# Mutating a nanobody against a Streptomyces Ig domain-containing protein

The surface this binder covers is a patch of loops where aromatic side chains mingle with polar amides. It belongs to an Ig domain-containing protein from an unclassified Streptomyces, and the sequence may be just one domain of that protein.

Target: MFGDGTPPGGALSVANPGAQTCRFNQSCSIQVTASGGTAPLRLAASGLPFGLSIDPTTGRITGKPWQVGTLQVTATATDSTGASASTTFPLTVNWF

Starting nanobody: EVQLVESGGGLVQAGGSLRLSCVASGITIGNNLMAWYRQPPGNERDWVATIYKGETRYADSVKGRFTVSRDNAKNTLYLQMNSLEPEDTATYYCWDNYNDIWGQGTLVTVSS

In silico complex, binder last:
Amino acid sequence: MFGDGTPPGGALSVANPGAQTCRFNQSCSIQVTASGGTAPLRLAASGLPFGLSIDPTTGRITGKPWQVGTLQVTATATDSTGASASTTFPLTVNWF
Amino acid sequence: EVQLVESGGGLVQAGGSLRLSCVASGITIGNNLMAWYRQPPGNERDWVATIYKGETRYADSVKGRFTVSRDNAKNTLYLQMNSLEPEDTATYYCWDNYNDIWGQGTLVTVSS
């Protein structure tokens, strides 16, 4: 197969999910979606509250947050060539 | 200077009790959201208990055994720990969400 066999997908990008809300100590799920670049893509996140983590393959943030307040979460996608893209969104964790 | 200082840790046998204290200075804890966390040896910091205004919440692993409370006159947060188990061995930290400050921790060791 010449090249990687993937149709051109455009520049690597991470969709901004907008402002997100979770409740303290309740199950929380946020999907981070990346597109473009050269597969495979890997997702990482920084600024997550205690209790949440991201699956680097699916981009799904899950868990139960153990921190209250508004945090700035930066999601970063990296492709197989080492290119990267990021987006930052607010995640508010409410007591109720 | 704003500080949280934990105390009351030590060595205790399984089934025993301890009360941890967290004294705040430079702030008035009032109705702040405050919490206890613990870090078992070689592990990540885990949530234990939270108090906010008059409400309290607990991790499942400590419900019925631990009680968080505060005494605003002494500007102090407490953690009463009963029926201690070896799994409760950890460094216990006090946290103030509003000011985002942590204490230095107090070590609790529960022997079998």
């Amino acid at each position: 197969m010449f090249g990687d066999g993937t149709p051109p997908g455009g520049a690597l990008s991470v969709a901004n999910p907008g402002a997100q809300t979770c409740r303290f100590n309740q199950s929380c799920s946020i999907q981070v979606t990346a597109s473009g670049g050269t597969a495979p893509l890997r997702l990482a996140a920084s600024g997550l509250p205690f209790g949440l983590s991201i699956d680097p393959t699916t981009g799904r943030i899950t868990g139960k947050p153990w921190q209250v307040g508004t945090l700035q979460v930066t999601a970063t996608a990296t492709d197989s060539t080492g290119a990267s893209a990021s987006t930052t969104f607010p995640l508010t964790v409410n007591w109720f | 200077e704003v500080q949280l200082v934990e105390s009351g840790g030590g060595l205790v046998q399984a089934g025993g009790s301890l009360r941890l204290s967290c004294v705040a200075s430079g702030i008035t804890i009032g109705n702040n959201l405050m919490a206890w966390y613990r870090q078992p040896p070689g592990n990540e910091r885990d949530w234990v208990a939270t108090i906010y205004k008059g409400e309290t919440r607990y991790a499942d692993s400590v419900k019925g055994r631990f009680t968080v409370s505060r005494d605003n006159a002494k500007n102090t947060l407490y953690l009463q720990m009963n029926s201690l188990e070896p799994e409760d061995t950890a460094t216990y930290y006090c946290w103030d969400n509003y000011n985002d400050i942590w204490g230095q921790g107090t070590l609790v060791t529960v022997s079998s």

Residues are numbered sequentially along each chain, not by an antibody scheme. Every structure, gain and loss described here is a computational estimate, not a measurement. Each variant is made from the best design so far, the incumbent, and compared with it. The first incumbent is the starting nanobody, which has no reliable predicted placement on the target.

## Leu33Lys

If we make Leu33Lys in the binder's CDR1, do we lose predicted affinity? Yes, it falls. Neither the hydrophobic leucine nor the positively charged lysine gives a dependable pose, so no contacts explain the loss.

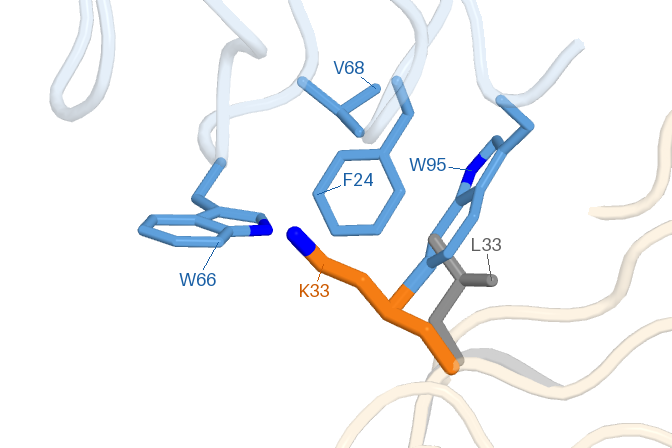
Leu33Lys near target Phe24, Trp66, Val68 and Trp95, with the old binder overlaid on the new pose, the old side chain gray, the new one orange and target residues blue. Throughout, dashed lines are the polar contacts of just the one model drawn; the description keeps to bonds found in a majority of the models.

## Tyr98Arg

Does Tyr98Arg, in CDR3, weaken predicted binding? Yes, it does. An aromatic ring gives way to a flexible, charged chain, but the binder's placement is uncertain with both, leaving the cause unknown.

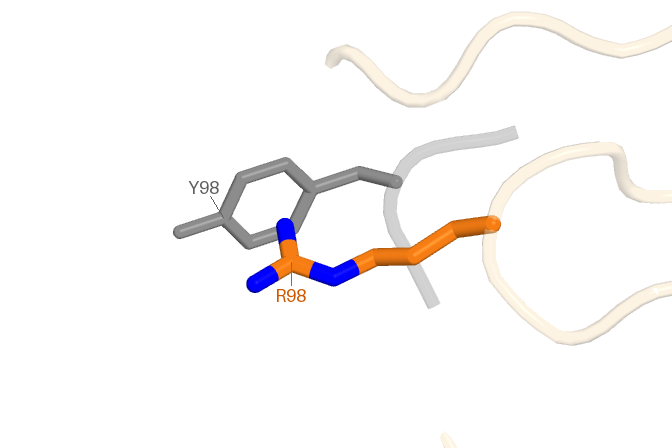
Tyr98Arg, with no target residue near enough to draw.

## Leu33Glu

Does Leu33Glu, in CDR1, loosen the binder's modelled hold on the target? No, the hold becomes far firmer. A credible pose emerges, with the glutamate lying against target Gln67 and Val68 and hydrogen bonding to the Val68 backbone. A carboxylate can accept a bond from a backbone NH, which neither leucine's nor lysine's side chain can do, and this plausibly anchors the loop. This variant becomes the incumbent.

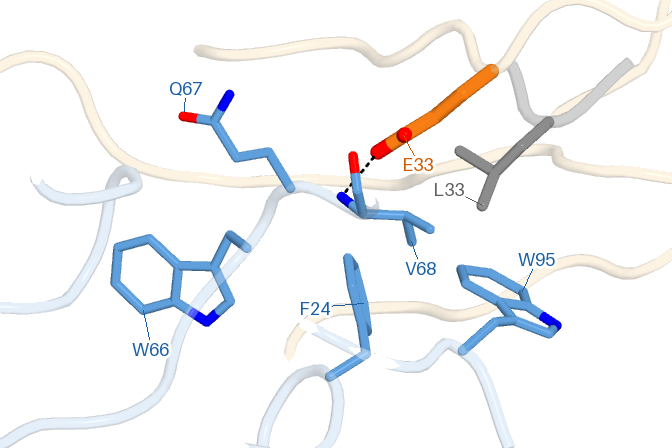
Leu33Glu beside target Gln67 and Val68.

## Tyr52Ile

What does Tyr52Ile, in CDR2, do to predicted affinity? It reduces it greatly. The tyrosine rests against target Val68 and Trp95, and with isoleucine the pose becomes unreliable. In this setting, the smaller, branched side chain may be a poor substitute for a broad ring.

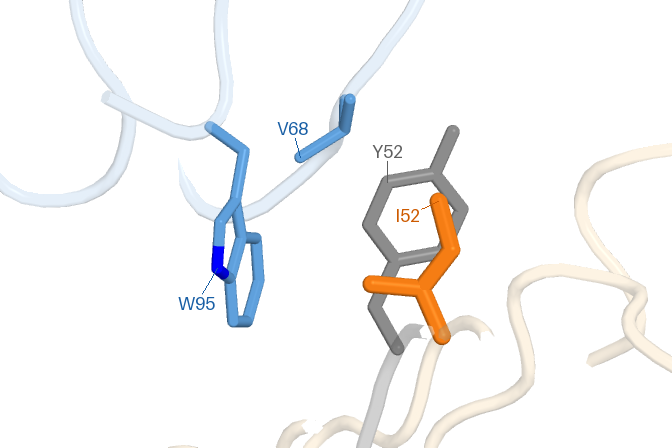
Tyr52Ile beside target Val68 and Trp95.

## Tyr52Arg and Glu55Thr

Weaker or stronger: the binder with Tyr52Arg and Glu55Thr, both in CDR2? Much weaker, by prediction. In the incumbent, Tyr52 meets target Val68 and Trp95, while Glu55 hydrogen bonds to target Trp95 and leans on both it and Phe96. The variant has no trustworthy pose. Either the charge added beside hydrophobic groups or the lost carboxylate could be responsible.

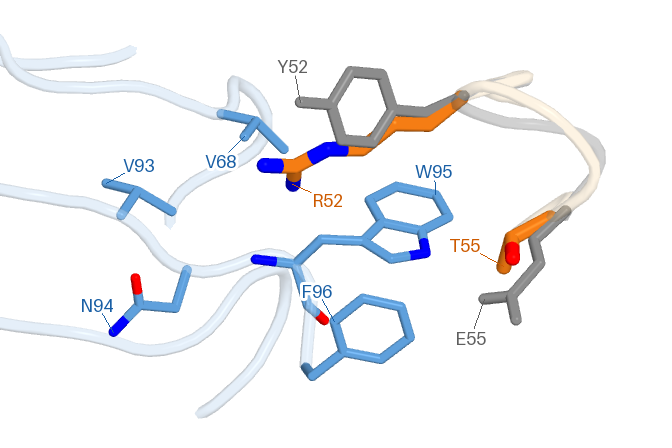
Tyr52Arg and Glu55Thr overlaid on the earlier pose, near target Val68, Trp95 and Phe96.

## Glu33Ile and Arg57Tyr

If we make Glu33Ile in CDR1 and Arg57Tyr in CDR2, do we lose computed affinity? Yes, a great deal. Glu33 bonds to the backbone of target Val68, while Arg57 lies along target Phe24 and Trp95 and bonds to the latter's backbone. Both bonding side chains are replaced at once and the pose turns uncertain, so we cannot apportion the blame.

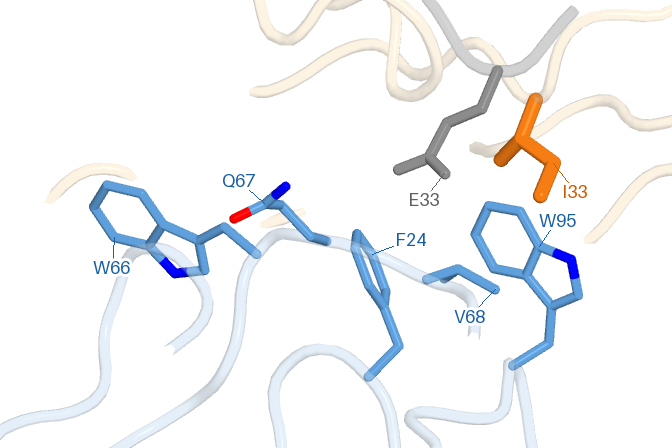
Glu33Ile beside target Gln67 and Val68.

## Tyr52Ile and Glu55Asp

Do Tyr52Ile and Glu55Asp, together in CDR2, weaken predicted binding? No, they strengthen it, and both enter the incumbent. Isoleucine takes over tyrosine's contacts with target Val68 and Trp95. The shorter aspartate keeps the hydrogen bond and packing with target Trp95 but no longer reaches Phe96, and binder Glu33 loses its contact with target Gln67.

Since Tyr52Ile alone fares badly, aspartate makes the difference when isoleucine is present, perhaps by letting the loop sit closer. The contacts do not explain the gain, and Glu55Asp is never tested beside tyrosine.

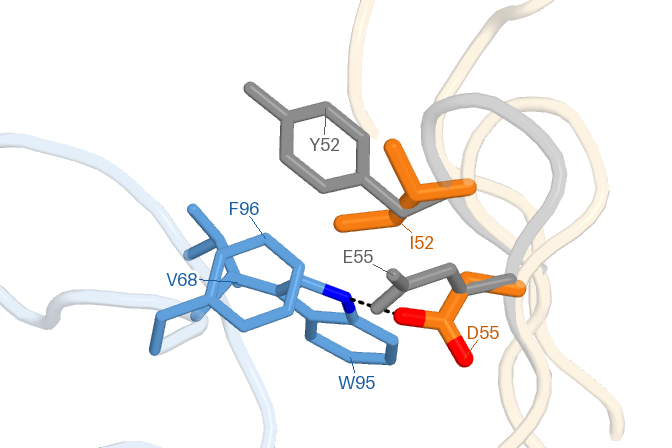
Tyr52Ile and Glu55Asp near target Val68, Trp95 and Phe96.

## Ile52Arg

May I ask whether Ile52Arg, in CDR2, reduces the modelled hold? It does, sharply. Isoleucine sits against target Val68 and Trp95, whereas arginine leaves the binder without a settled pose. This hydrophobic spot seems unsuited to a charged group, as both variants with arginine here suggest.

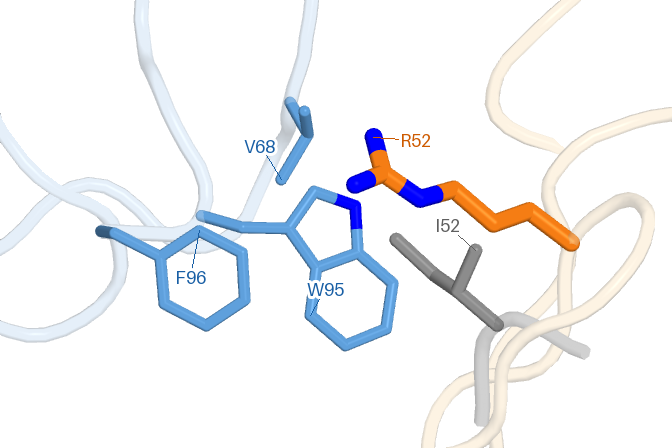
Ile52Arg near target Val68, Trp95 and Phe96.

## Arg57Phe and Tyr58Val

What do Arg57Phe and Tyr58Val, in CDR2, do to predicted affinity? They cut it severely, and the pose becomes doubtful. Tyr58 only grazes target Asn25, whereas Arg57 supplies packing against target Phe24 and Trp95 plus a backbone hydrogen bond that phenylalanine's ring cannot make. That makes position 57 the likelier cause, though the pair does not isolate it.

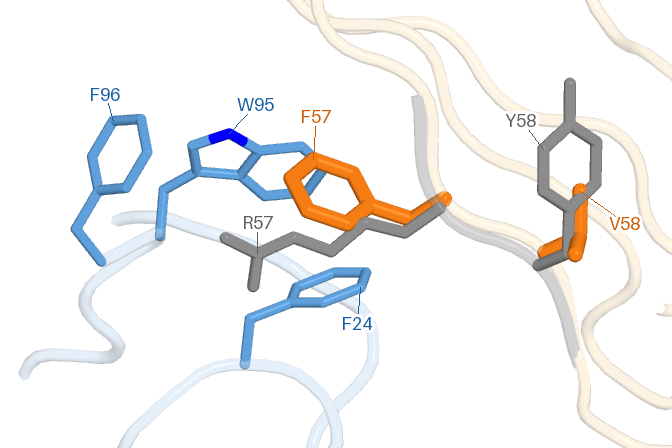
Arg57Phe and Tyr58Val overlaid on the earlier pose, near target Phe24, Trp95 and Phe96.

## Glu33Leu

Weaker or stronger: the binder with Glu33Leu, which restores the original CDR1 residue? Far weaker in the model, with no dependable pose. Leucine could in principle pack against target Val68 as glutamate does, but its side chain cannot bond to the backbone there. That hydrogen bond appears to matter even with the altered CDR2.

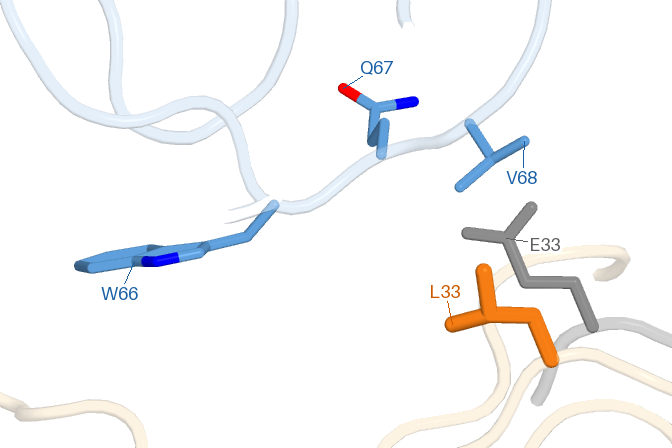
Glu33Leu beside target Trp66, Gln67 and Val68.

## Glu33Trp and Arg57Ile

If we make Glu33Trp in CDR1 and Arg57Ile in CDR2, do we lose predicted affinity? Yes, heavily, and the placement becomes unreliable. Bulky tryptophan replaces the carboxylate bonded to target Val68, and isoleucine replaces the arginine bonded to target Trp95. Added hydrophobicity seems not to compensate, although the separate effects are unknown.

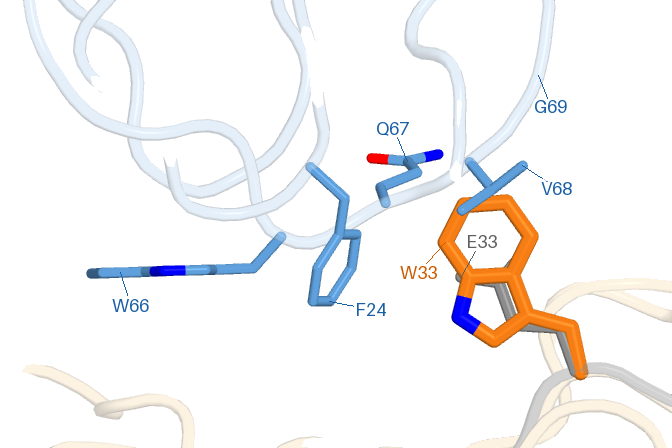
Glu33Trp overlaid on the earlier pose, near target Trp66, Gln67 and Val68.

## Thr50Ile and Trp95Phe

Do Thr50Ile in CDR2 and Trp95Phe in CDR3 weaken computed binding? Yes, greatly. Binder Thr50 nestles against target Phe24 and Trp95, while the binder's own Trp95 meets target Phe50 and Gln67. With one side chain enlarged and the other shrunk, no credible pose remains. Crowding, lost ring surface or both could be the reason.

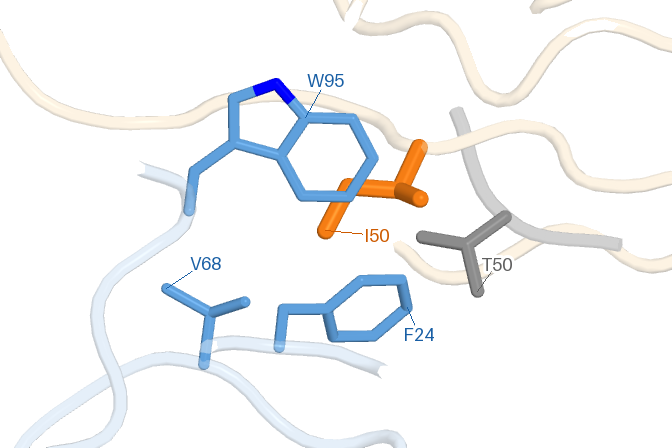
Thr50Ile near target Phe24, Val68 and Trp95.

## Arg57Lys

Does Arg57Lys, in CDR2, reduce how well the binder is predicted to hold on? Yes, by a wide margin. Lysine keeps the charge but makes no consistent target contact, giving up the packing on target Phe24 and Trp95 and the backbone bond. Arginine's flat guanidinium group, which can both lie against rings and donate hydrogen bonds, probably matters more than charge alone.

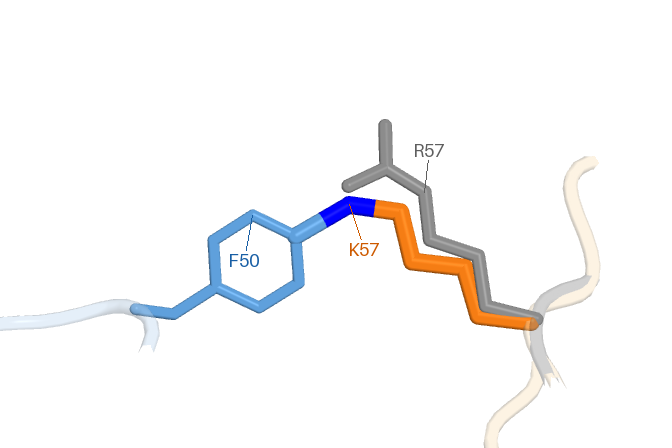
Arg57Lys with the old binder overlaid on the new pose, near target Phe50.

## Thr50Leu

Here is a basic question: what does Thr50Leu, in CDR2, do to predicted affinity? It lowers it drastically. Threonine fits against target Phe24 and Trp95, but with leucine the pose is uncertain. Both variants that enlarge this residue and remove its hydroxyl fare badly, suggesting tight space or a need for that polar group.

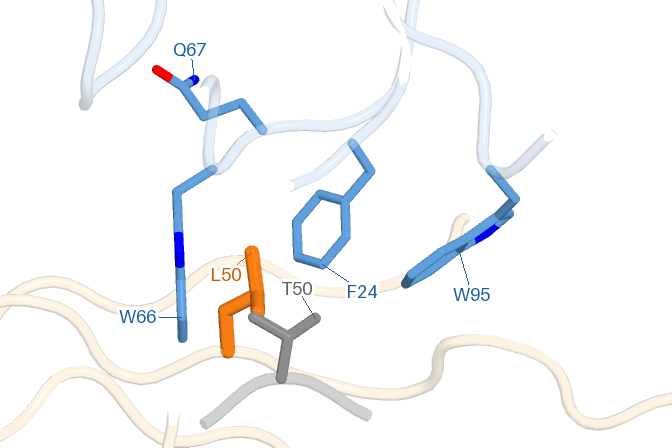
Thr50Leu near target Phe24 and Trp95.

## Asp100Lys

Weaker or stronger: the binder with Asp100Lys in CDR3? Stronger, by prediction, and this variant becomes the incumbent. Aspartate has no lasting target contact, while the longer lysine just brushes target Gln67. Binder Trp95, meanwhile, stops contacting that glutamine. So light a touch hardly explains the gain, which may instead reflect the charge reversal or a shift in the loop.

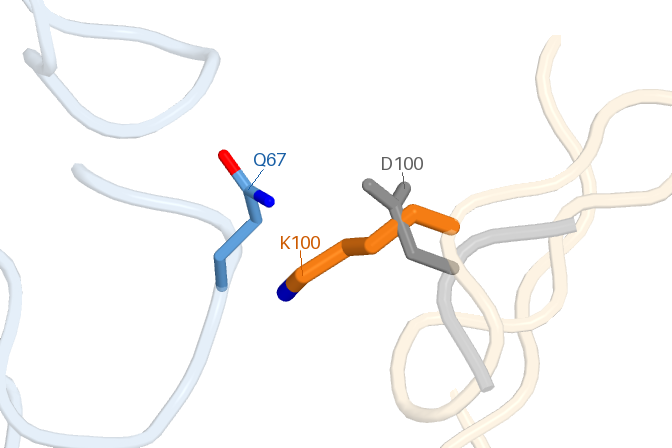
Asp100Lys beside target Gln67.

## Arg57Val and Lys100Gln

If we make Arg57Val in CDR2 and Lys100Gln in CDR3, do we lose modelled affinity? Yes, it falls. Valine still contacts target Phe24 and Trp95 but lacks arginine's backbone hydrogen bond, and glutamine skims target Gln67 much as lysine does. The pose can therefore survive without arginine. The missing bond may account for the decline, but so may the lost positive charges.

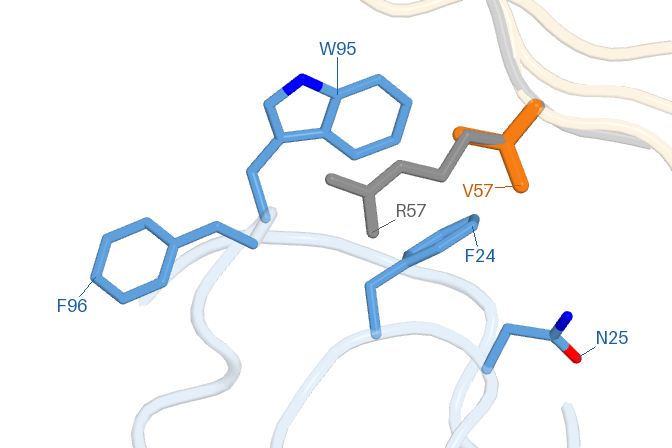
Arg57Val near target Phe24 and Trp95.

## Trp95Gly

Does Trp95Gly, in the binder's CDR3, weaken predicted binding? Yes, very much. The tryptophan lies against target Phe50, whereas glycine has no side chain and keeps no stable contact. The loss probably reflects the missing aromatic packing, and perhaps a more flexible loop.

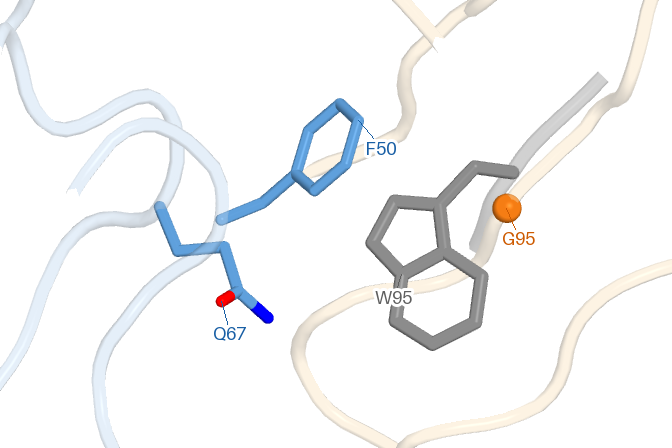
Trp95Gly near target Phe50 and Gln67.

## What this target wants from a binder

The best design carries Leu33Glu, Tyr52Ile, Glu55Asp and Asp100Lys. It is predicted to bind far better than the start, through a confidently modelled interface.

Final nanobody: EVQLVESGGGLVQAGGSLRLSCVASGITIGNNEMAWYRQPPGNERDWVATIIKGDTRYADSVKGRFTVSRDNAKNTLYLQMNSLEPEDTATYYCWDNYNKIWGQGTLVTVSS

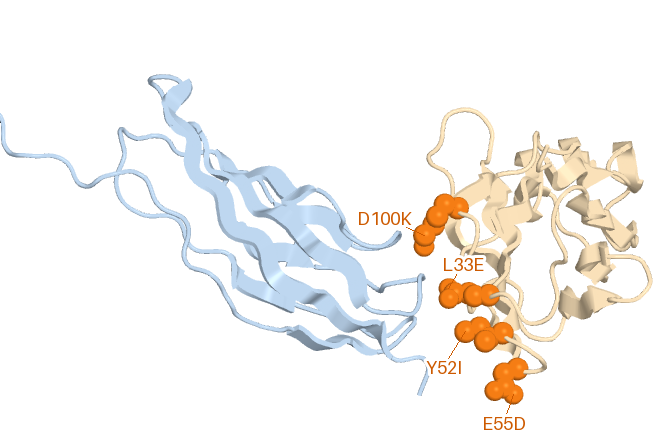
The final complex, with the target pale blue, the binder pale orange and side chains that differ from the start as orange spheres.

The predictions favor hydrogen bonds to the target's backbone amid close packing on its aromatic rings. Binder position 33 prefers glutamate, which bonds to target Val68. Position 57 prefers arginine, which covers target Phe24 and Trp95 and bonds to the latter's backbone. Around that target tryptophan, the binder does best with a small threonine at 50 and with isoleucine at 52 paired with aspartate at 55, although the final model shows only packing for the aspartate. In CDR3, tryptophan is favored at 95, against target Phe50, and lysine over aspartate at 100.

Other binder contacts are modelled but untested by mutation. Framework Tyr37 meets target Phe50 and Trp66, Trp47 meets target Phe24, Asn25 and Trp66, and Trp102 meets target Phe50. Binder Asn97 hydrogen bonds to target Gln67.

The predictions discourage hydrophobic residues or lysine at binder position 33, larger aliphatic residues at 50, arginine at 52, lysine at 57 and glycine at 95. They also favor judging positions 52 and 55 together, since isoleucine at 52 fares well beside aspartate and poorly beside glutamate.